User: Which surface of this bacterial mRNA interferase does my 78-residue minibinder cover?

Target: MVVKYTPKQKDIVYVDFNPTKGHEQKGYRPAVVISTDTFNKFTKMVIVCPITSNTKEFPTHYLLKETKQVTGSVLCEHIRSIDYEDRKVKFVEKMTDNDFSYVMSLLEACLSE

Starting binder: SEEELREIRRRLKERVAEIFEDMGAKFGGKEAEELAREYLDRLESMDDSVSMRELIRILMDFMREVVEILAEREEEES

Co-folded model of the target and the binder:
Amino acid sequence: MVVKYTPKQKDIVYVDFNPTKGHEQKGYRPAVVISTDTFNKFTKMVIVCPITSNTKEFPTHYLLKETKQVTGSVLCEHIRSIDYEDRKVKFVEKMTDNDFSYVMSLLEACLSE
Amino acid sequence: SEEELREIRRRLKERVAEIFEDMGAKFGGKEAEELAREYLDRLESMDDSVSMRELIRILMDFMREVVEILAEREEEES
Repeated sequence: MVVKYTPKQKDIVYVDFNPTKGHEQKGYRPAVVISTDTFNKFTKMVIVCPITSNTKEFPTHYLLKETKQVTGSVLCEHIRSIDYEDRKVKFVEKMTDNDFSYVMSLLEACLSE
Repeated sequence: SEEELREIRRRLKERVAEIFEDMGAKFGGKEAEELAREYLDRLESMDDSVSMRELIRILMDFMREVVEILAEREEEES
């Protein structure tokens, strides 16, 4: 019997992105969970931002600084919902509070000015 | 550039709308479907100058309300 993983906020996971919406990224890719543990538990979904190895500077991309396994940039504008019961989701590492605070800052404030 | 920022906000708005649609469809029922429609209407009523911060705040408000609906469903089923 396989122990079922329930994603938590700040987890970096690999998840299979659904290709049904045109040019969206396909395949098994890393992403950071930004939704709260309570949201994830009640909805059986997660809100995530994908991570790409392409680290070209861009206003809404955050280059990860303190991760140990995943390298690359968080794509804050590519935020999306994922049904983690219907998809293969695998835990990799937890993002540090420092990296996560910058991701949340990009999501909440940095482009409003 | 200003054009780049406008495109980023447009893309984010589309992503947020998709999240609202996904949640309404997944949970169904009168409360969840009405909530999704209300938030989609709110999102559509915003002009093109809406900030990324405001889009994320609306998403967070939606997420909180969805949890409230689902928590109420569990209480009624027990």

Expert: It covers a hydrophobic patch around target F39, F42, M45 and I47, the stretch from E77 to D83, the F58 to T60 loop, and the helix bearing L107 and E108. The binder meets these with its first and third helices. The structures and binding outcomes here are all predictions, with no affinity measurements behind them.

User: What happens in a trial of I to V at position 56 and V to W at position 67 of the binder?

Expert: Predicted affinity decreases sharply, so the starting design remains the current lead. Originally, I56 rests against target L107 and E108, and V67 against target F39 and F42. The mutant has no reliably modelled placement. Tryptophan may crowd the aromatic patch, but either mutation could be responsible.

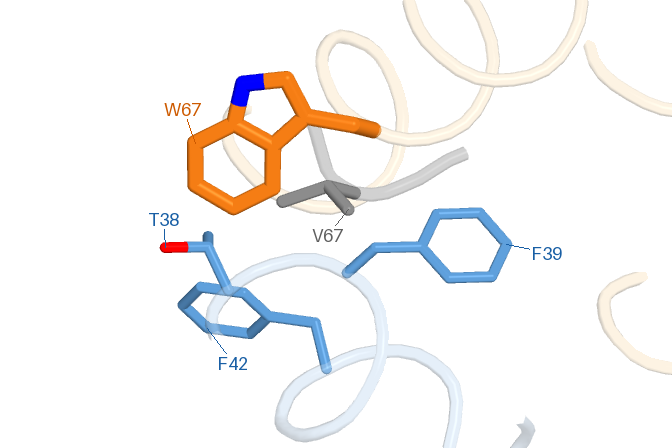
V to W at position 67 is shown near target T38, F39 and F42, with the old side chain gray, the new one orange and target residues blue. The close-ups each come from a single predicted structure, whose polar contacts are dashed; some don't hold up in repeat predictions, and the text doesn't count them.

User: What about D to I at position 22, R to K at 53, I to A at 56 and L to I at 70?

Expert: The set is predicted to be strongly deleterious, and no dependable binding arrangement emerges. Isoleucine cannot reproduce D22's hydrogen bond to target S81, and alanine offers less surface to target L107. Both are plausible costs.

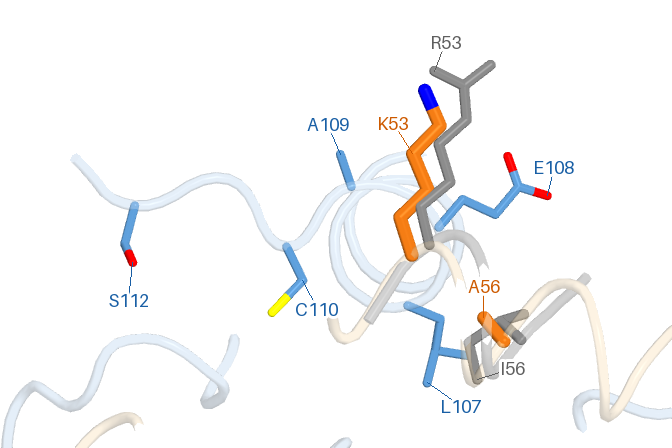
R to K at position 53 and I to A at 56, near target L107, E108 and A109.

User: And M to R at position 60 with V to F at 67?

Expert: Predicted affinity is essentially unchanged. R60 gains a salt bridge to target E108, while F67 keeps target F42 and trades F39 for T38. An aromatic ring can apparently fit at 67, but the pair is not kept.

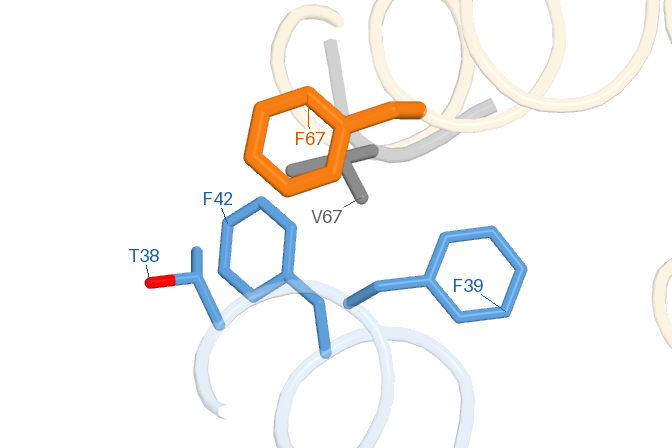
V to F at position 67, beside target T38, F39 and F42.

User: How do K to A at position 26 and L to F at 70 fare?

Expert: They are predicted to be neutral. A26 loses the salt bridge to target D83 and only grazes M45, while F70 still covers target F42 and T43. New contacts, including binder M23 with target I47, may compensate.

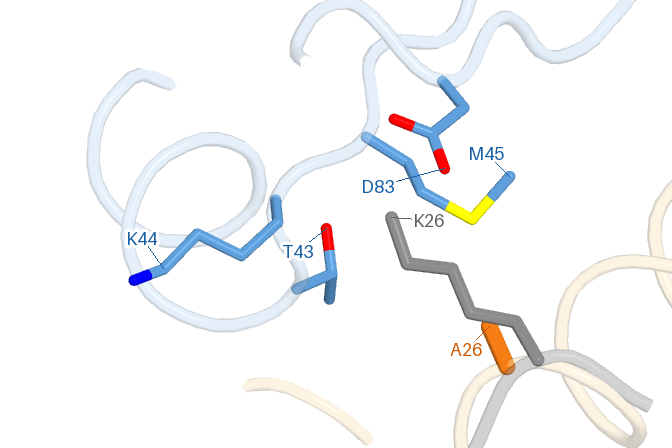
K to A at position 26, near target M45 and D83.

User: What about L to F at position 12 and R to N at 15?

Expert: Predicted affinity increases, making this the current lead. On the first helix, F12 settles against target E77 and I79, which leucine scarcely reaches. N15 keeps contact with target I79 and hydrogen bonds to the E77 backbone. It also removes a positive charge near target R80. Fuller packing and less repulsion could both contribute.

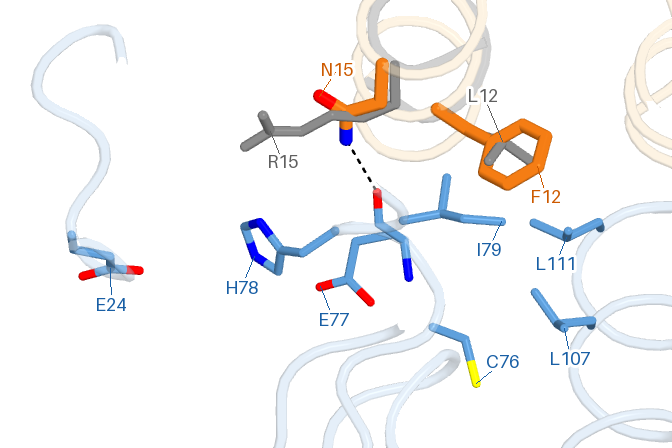
R to N at position 15 and L to F at 12, beside target E77, H78 and I79.

User: On that design, what do M to I at position 23 and M to T at 52 do?

Expert: Predicted affinity holds steady, and neither is adopted. I23 meets target F39 and M45 as methionine does, and T52 preserves contact with target L111. The shorter side chains appear sufficient.

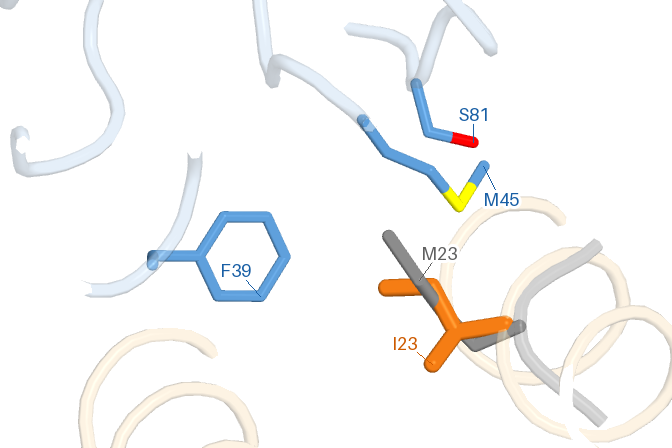
M to I at position 23, near target F39, M45 and S81.

User: What about S to A at position 45, I to F at 56 and A to K at 71?

Expert: This trial is predicted to be strongly beneficial and becomes the current lead. In the preceding lead, I56 has no persistent contact, whereas F56 reaches target I34, I79, M104, L107 and E108. Filling this largely hydrophobic site is a plausible explanation, though the mutation is not tested alone. Binder position 45 stays off the interface, and 71 stays against target F42.

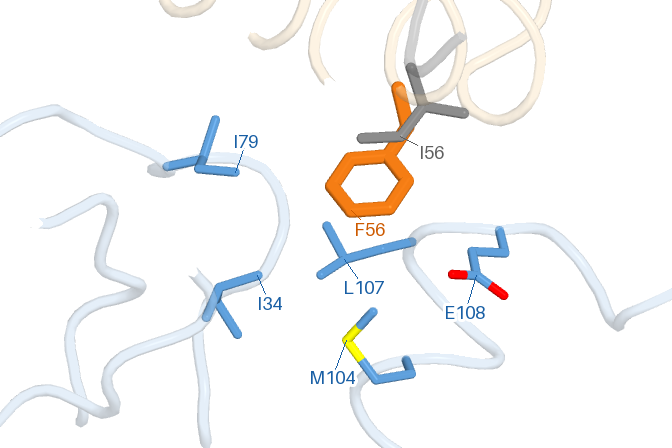
I to F at position 56, among target I34, I79, M104, L107 and E108.

User: And I to L at position 19, K to R at 26, F to Y at 27 and K to R at 71?

Expert: Predicted affinity decreases greatly, despite the conservative chemistry. R26 keeps the bridge to target D83, R71 stays on target F42, and Y27 adds a hydrogen bond to the target's T43 backbone. However, L19 loses target I79 and R80, and binder F56 loses target I34 and I79, suggesting poorer central packing.

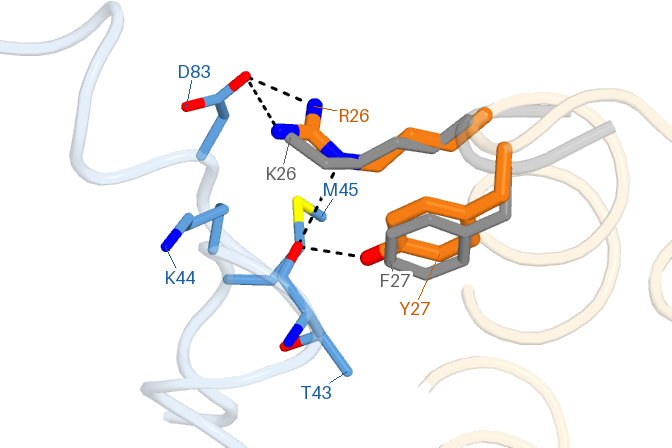
K to R at position 26 and F to Y at 27, near target T43, M45 and D83.

User: What comes of E to Q at position 4 and R to Q at 10?

Expert: The pair is predicted to be neutral and is left behind. Q4 makes fuller contact with target F58 and P59, to no evident benefit, while position 10 has no lasting contact either way.

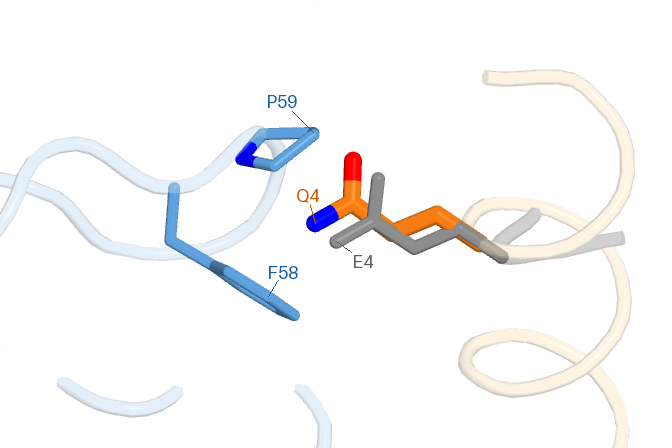
E to Q at position 4, beside target F58 and P59.

User: How about L to M at position 5, M to T at 52 and M to A at 63?

Expert: There is little change in predicted affinity. M5 retains target P59, T52 leaves target T60, and A63 keeps target F39 while losing S35 and I47. Binder L59 now meets target I47, perhaps making up the loss.

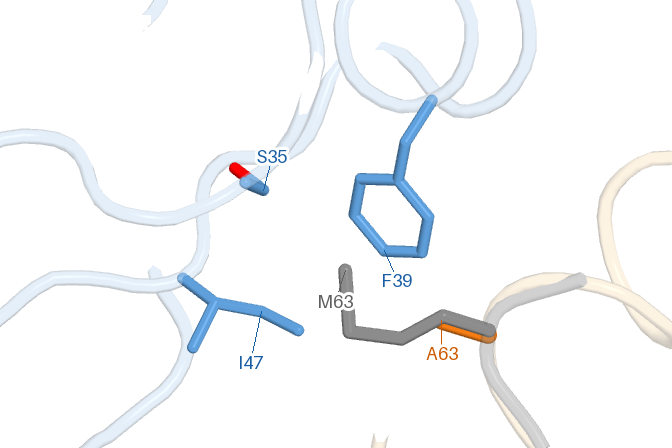
M to A at position 63, near target S35, F39 and I47.

User: And R to I at position 11, M to R at 63 and L to I at 70?

Expert: Together they are predicted to be deleterious. I11 shifts from target H78 to E77, R63 loses target S35 and I47, and I70 loses target T43. Alanine at 63 sheds the same contacts in a neutral trial, so any cost there more likely comes from arginine's charge or bulk in a hydrophobic patch.

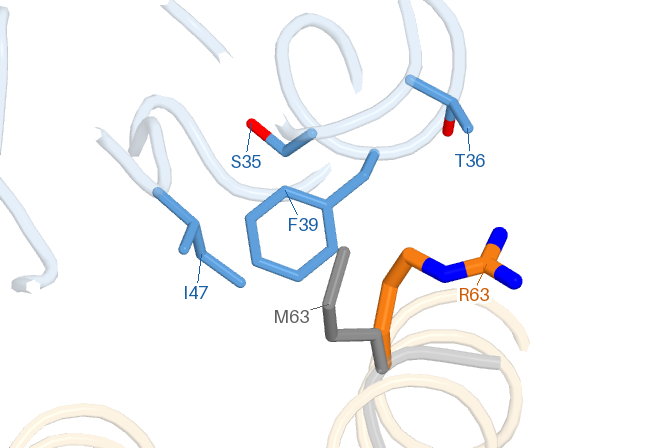
M to R at position 63, near target S35, F39 and I47.

User: What about E to N at position 4, M to V at 23, F to Y at 27 and L to Y at 70?

Expert: Predicted affinity stays level. N4 is clear of the target, V23 and Y70 retain their positions' partners, and Y27 hydrogen bonds to target E85. These sites seem to accept several shapes.

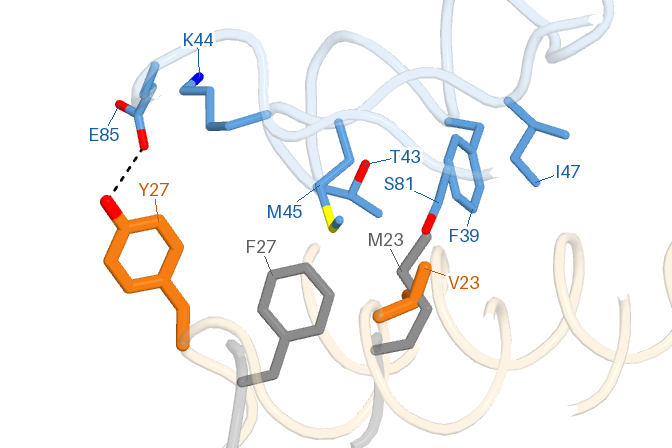
M to V at position 23 and F to Y at 27, near target F39, T43, M45 and E85.

User: What do K to L at position 26 and M to L at 63 do?

Expert: They bring a large decrease in predicted affinity. L26 loses the bridge to target D83, L63 loses target S35, and binder F56 withdraws from target I34 and I79. Neutral alanine variants also lack that bridge or the S35 contact, so neither loss alone explains the drop. Leucine's shape may disturb the fit.

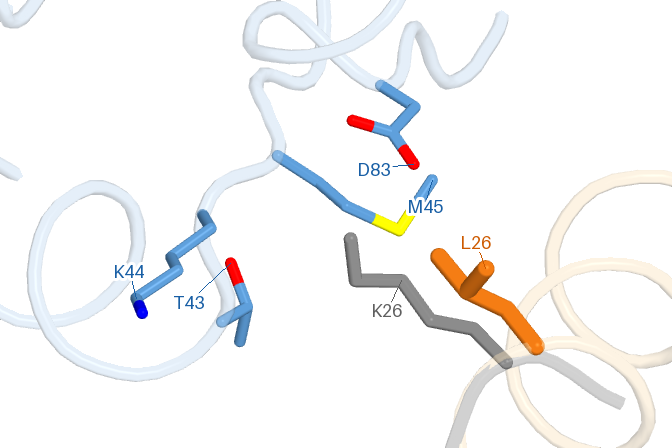
K to L at position 26, near target M45 and D83.

User: And L to S at position 5, F to L at 12, F to G at 27 and F to I at 56?

Expert: This combination is predicted to be neutral. S5 and G27 lose their contacts, L12 only brushes target E77 and I79, and I56 retains just target L107. The contacts do not explain this tolerance, which cautions against calling either F12 or F56 essential. Both remain in the current lead.

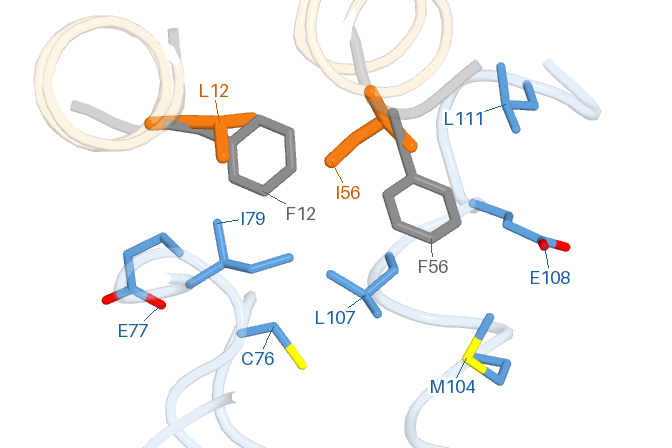
F to I at position 56 and F to L at 12, near target E77, I79, M104 and L107.

User: What about R to Q at position 11, D to E at 22, F to N at 27 and K to P at 71?

Expert: Predicted affinity decreases. E22 still bonds to target S81 and N27 still meets target T43, but Q11 hardly reaches target H78, and P71 leaves target F42. Proline may also distort the third helix, where F56 and M63 lose contacts.

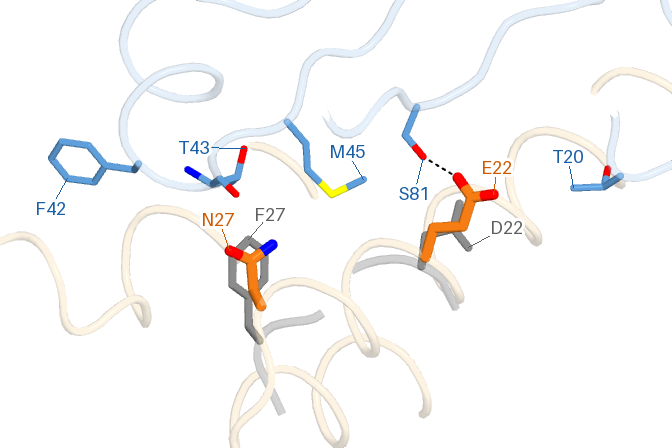
F to N at position 27 and D to E at 22, near target T43, M45 and S81.

User: How do E to Q at position 4, I to A at 8, E to K at 33 and M to I at 52 fare?

Expert: They are predicted to be beneficial, and all enter the current lead. Q4 lies against target F58 and P59, A8 keeps target F58 and T60 while releasing P59, and binder R11 gains target E77. K33 is off the interface, and I52 makes only glancing contact. Since Q4 also appears in a neutral trial, it probably isn't enough alone. The smaller A8 may help the helix settle against the loop.

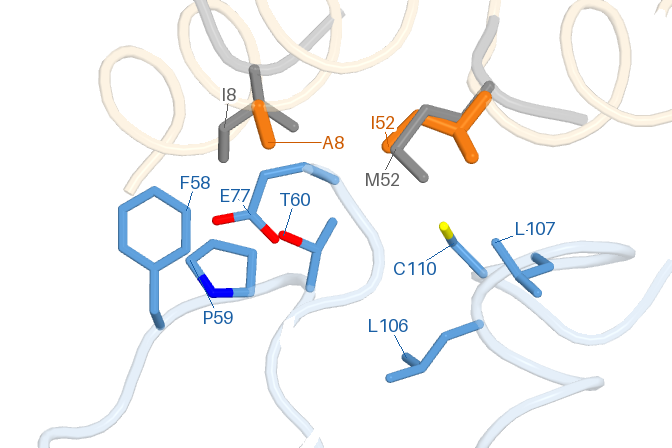
I to A at position 8 and M to I at 52, near target F58, P59, T60 and L107.

User: And F to H at position 27, S to D at 49 and M to A at 63?

Expert: Predicted affinity is about the same, so the current lead stands. H27 gives up target M45 but bonds to the T43 backbone, a possibly even exchange. D49 sits in a binder loop without steady contact, and A63 again keeps only target F39.

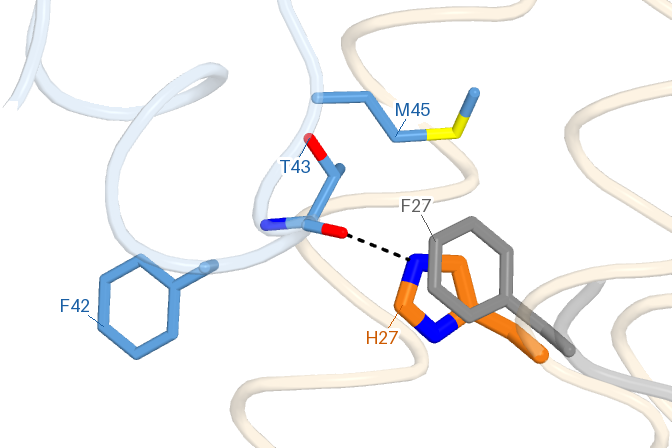
F to H at position 27, beside target F42, T43 and M45.

User: What about M to I at position 23 with R to W at 53?

Expert: The pair is predicted to be deleterious. I23 keeps target F39 and M45, while W53 keeps target E108 but loses E113. Because I23 is tolerated in an earlier design, suspicion falls on replacing a positive charge with a bulky ring beside these acidic residues.

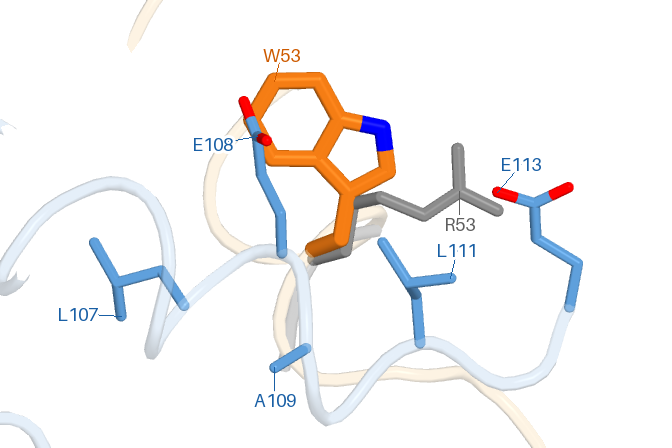
R to W at position 53, near target E108, A109 and E113.

User: Which design is best overall?

Expert: The current lead, whose predicted affinity is far above the starting design's and whose interface is confidently modelled. It carries Q4, A8, F12, N15, K33, A45, I52, F56 and K71.

Its sequence is: SEEQLREARRRFKENVAEIFEDMGAKFGGKEAKELAREYLDRLEAMDDSVSIRELFRILMDFMREVVEILKEREEEES

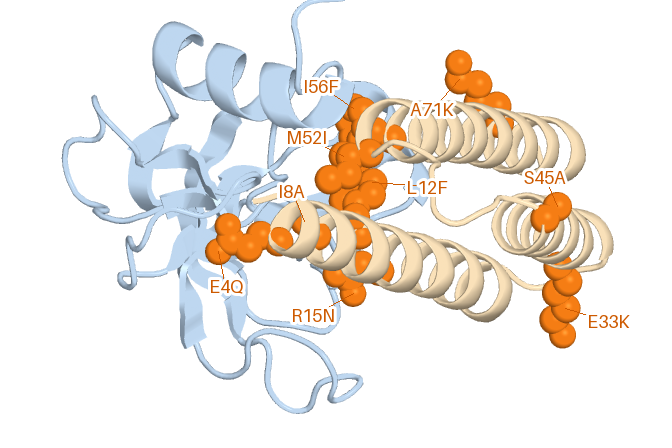
The whole final complex, with the target pale blue, the binder pale orange and side chains that differ from the start as orange spheres.

User: What does this target want from a binder?

Expert: The predictions favor a hydrophobic center, with binder I19 against target I47 and I79, F12 against target I79 and L107, and F56 among target I34, M104 and L107. Those phenylalanines arrive with gains, although one combination reverses both without cost. Binder positions 23, 67 and 70 suit nonpolar or aromatic side chains over target F39, F42 and M45.

Around that center, they favor matched polar groups: uncharged N15 at the target's E77 backbone, R11 along target H78, D22 at target K21 and S81, and R53 beside target E108 and E113. Binder K26 pairs with target D83, though that bridge can be spared. Q4 and a small A8 suit the target's F58 loop, and position 27 is permissive.

The predictions argue against leucine at 19 or 26, arginine or leucine at 63, tryptophan at 53 or 67, valine or alanine at 56, isoleucine at 70 and proline at 71. Each warning comes from combined mutations, so none is established for a single residue.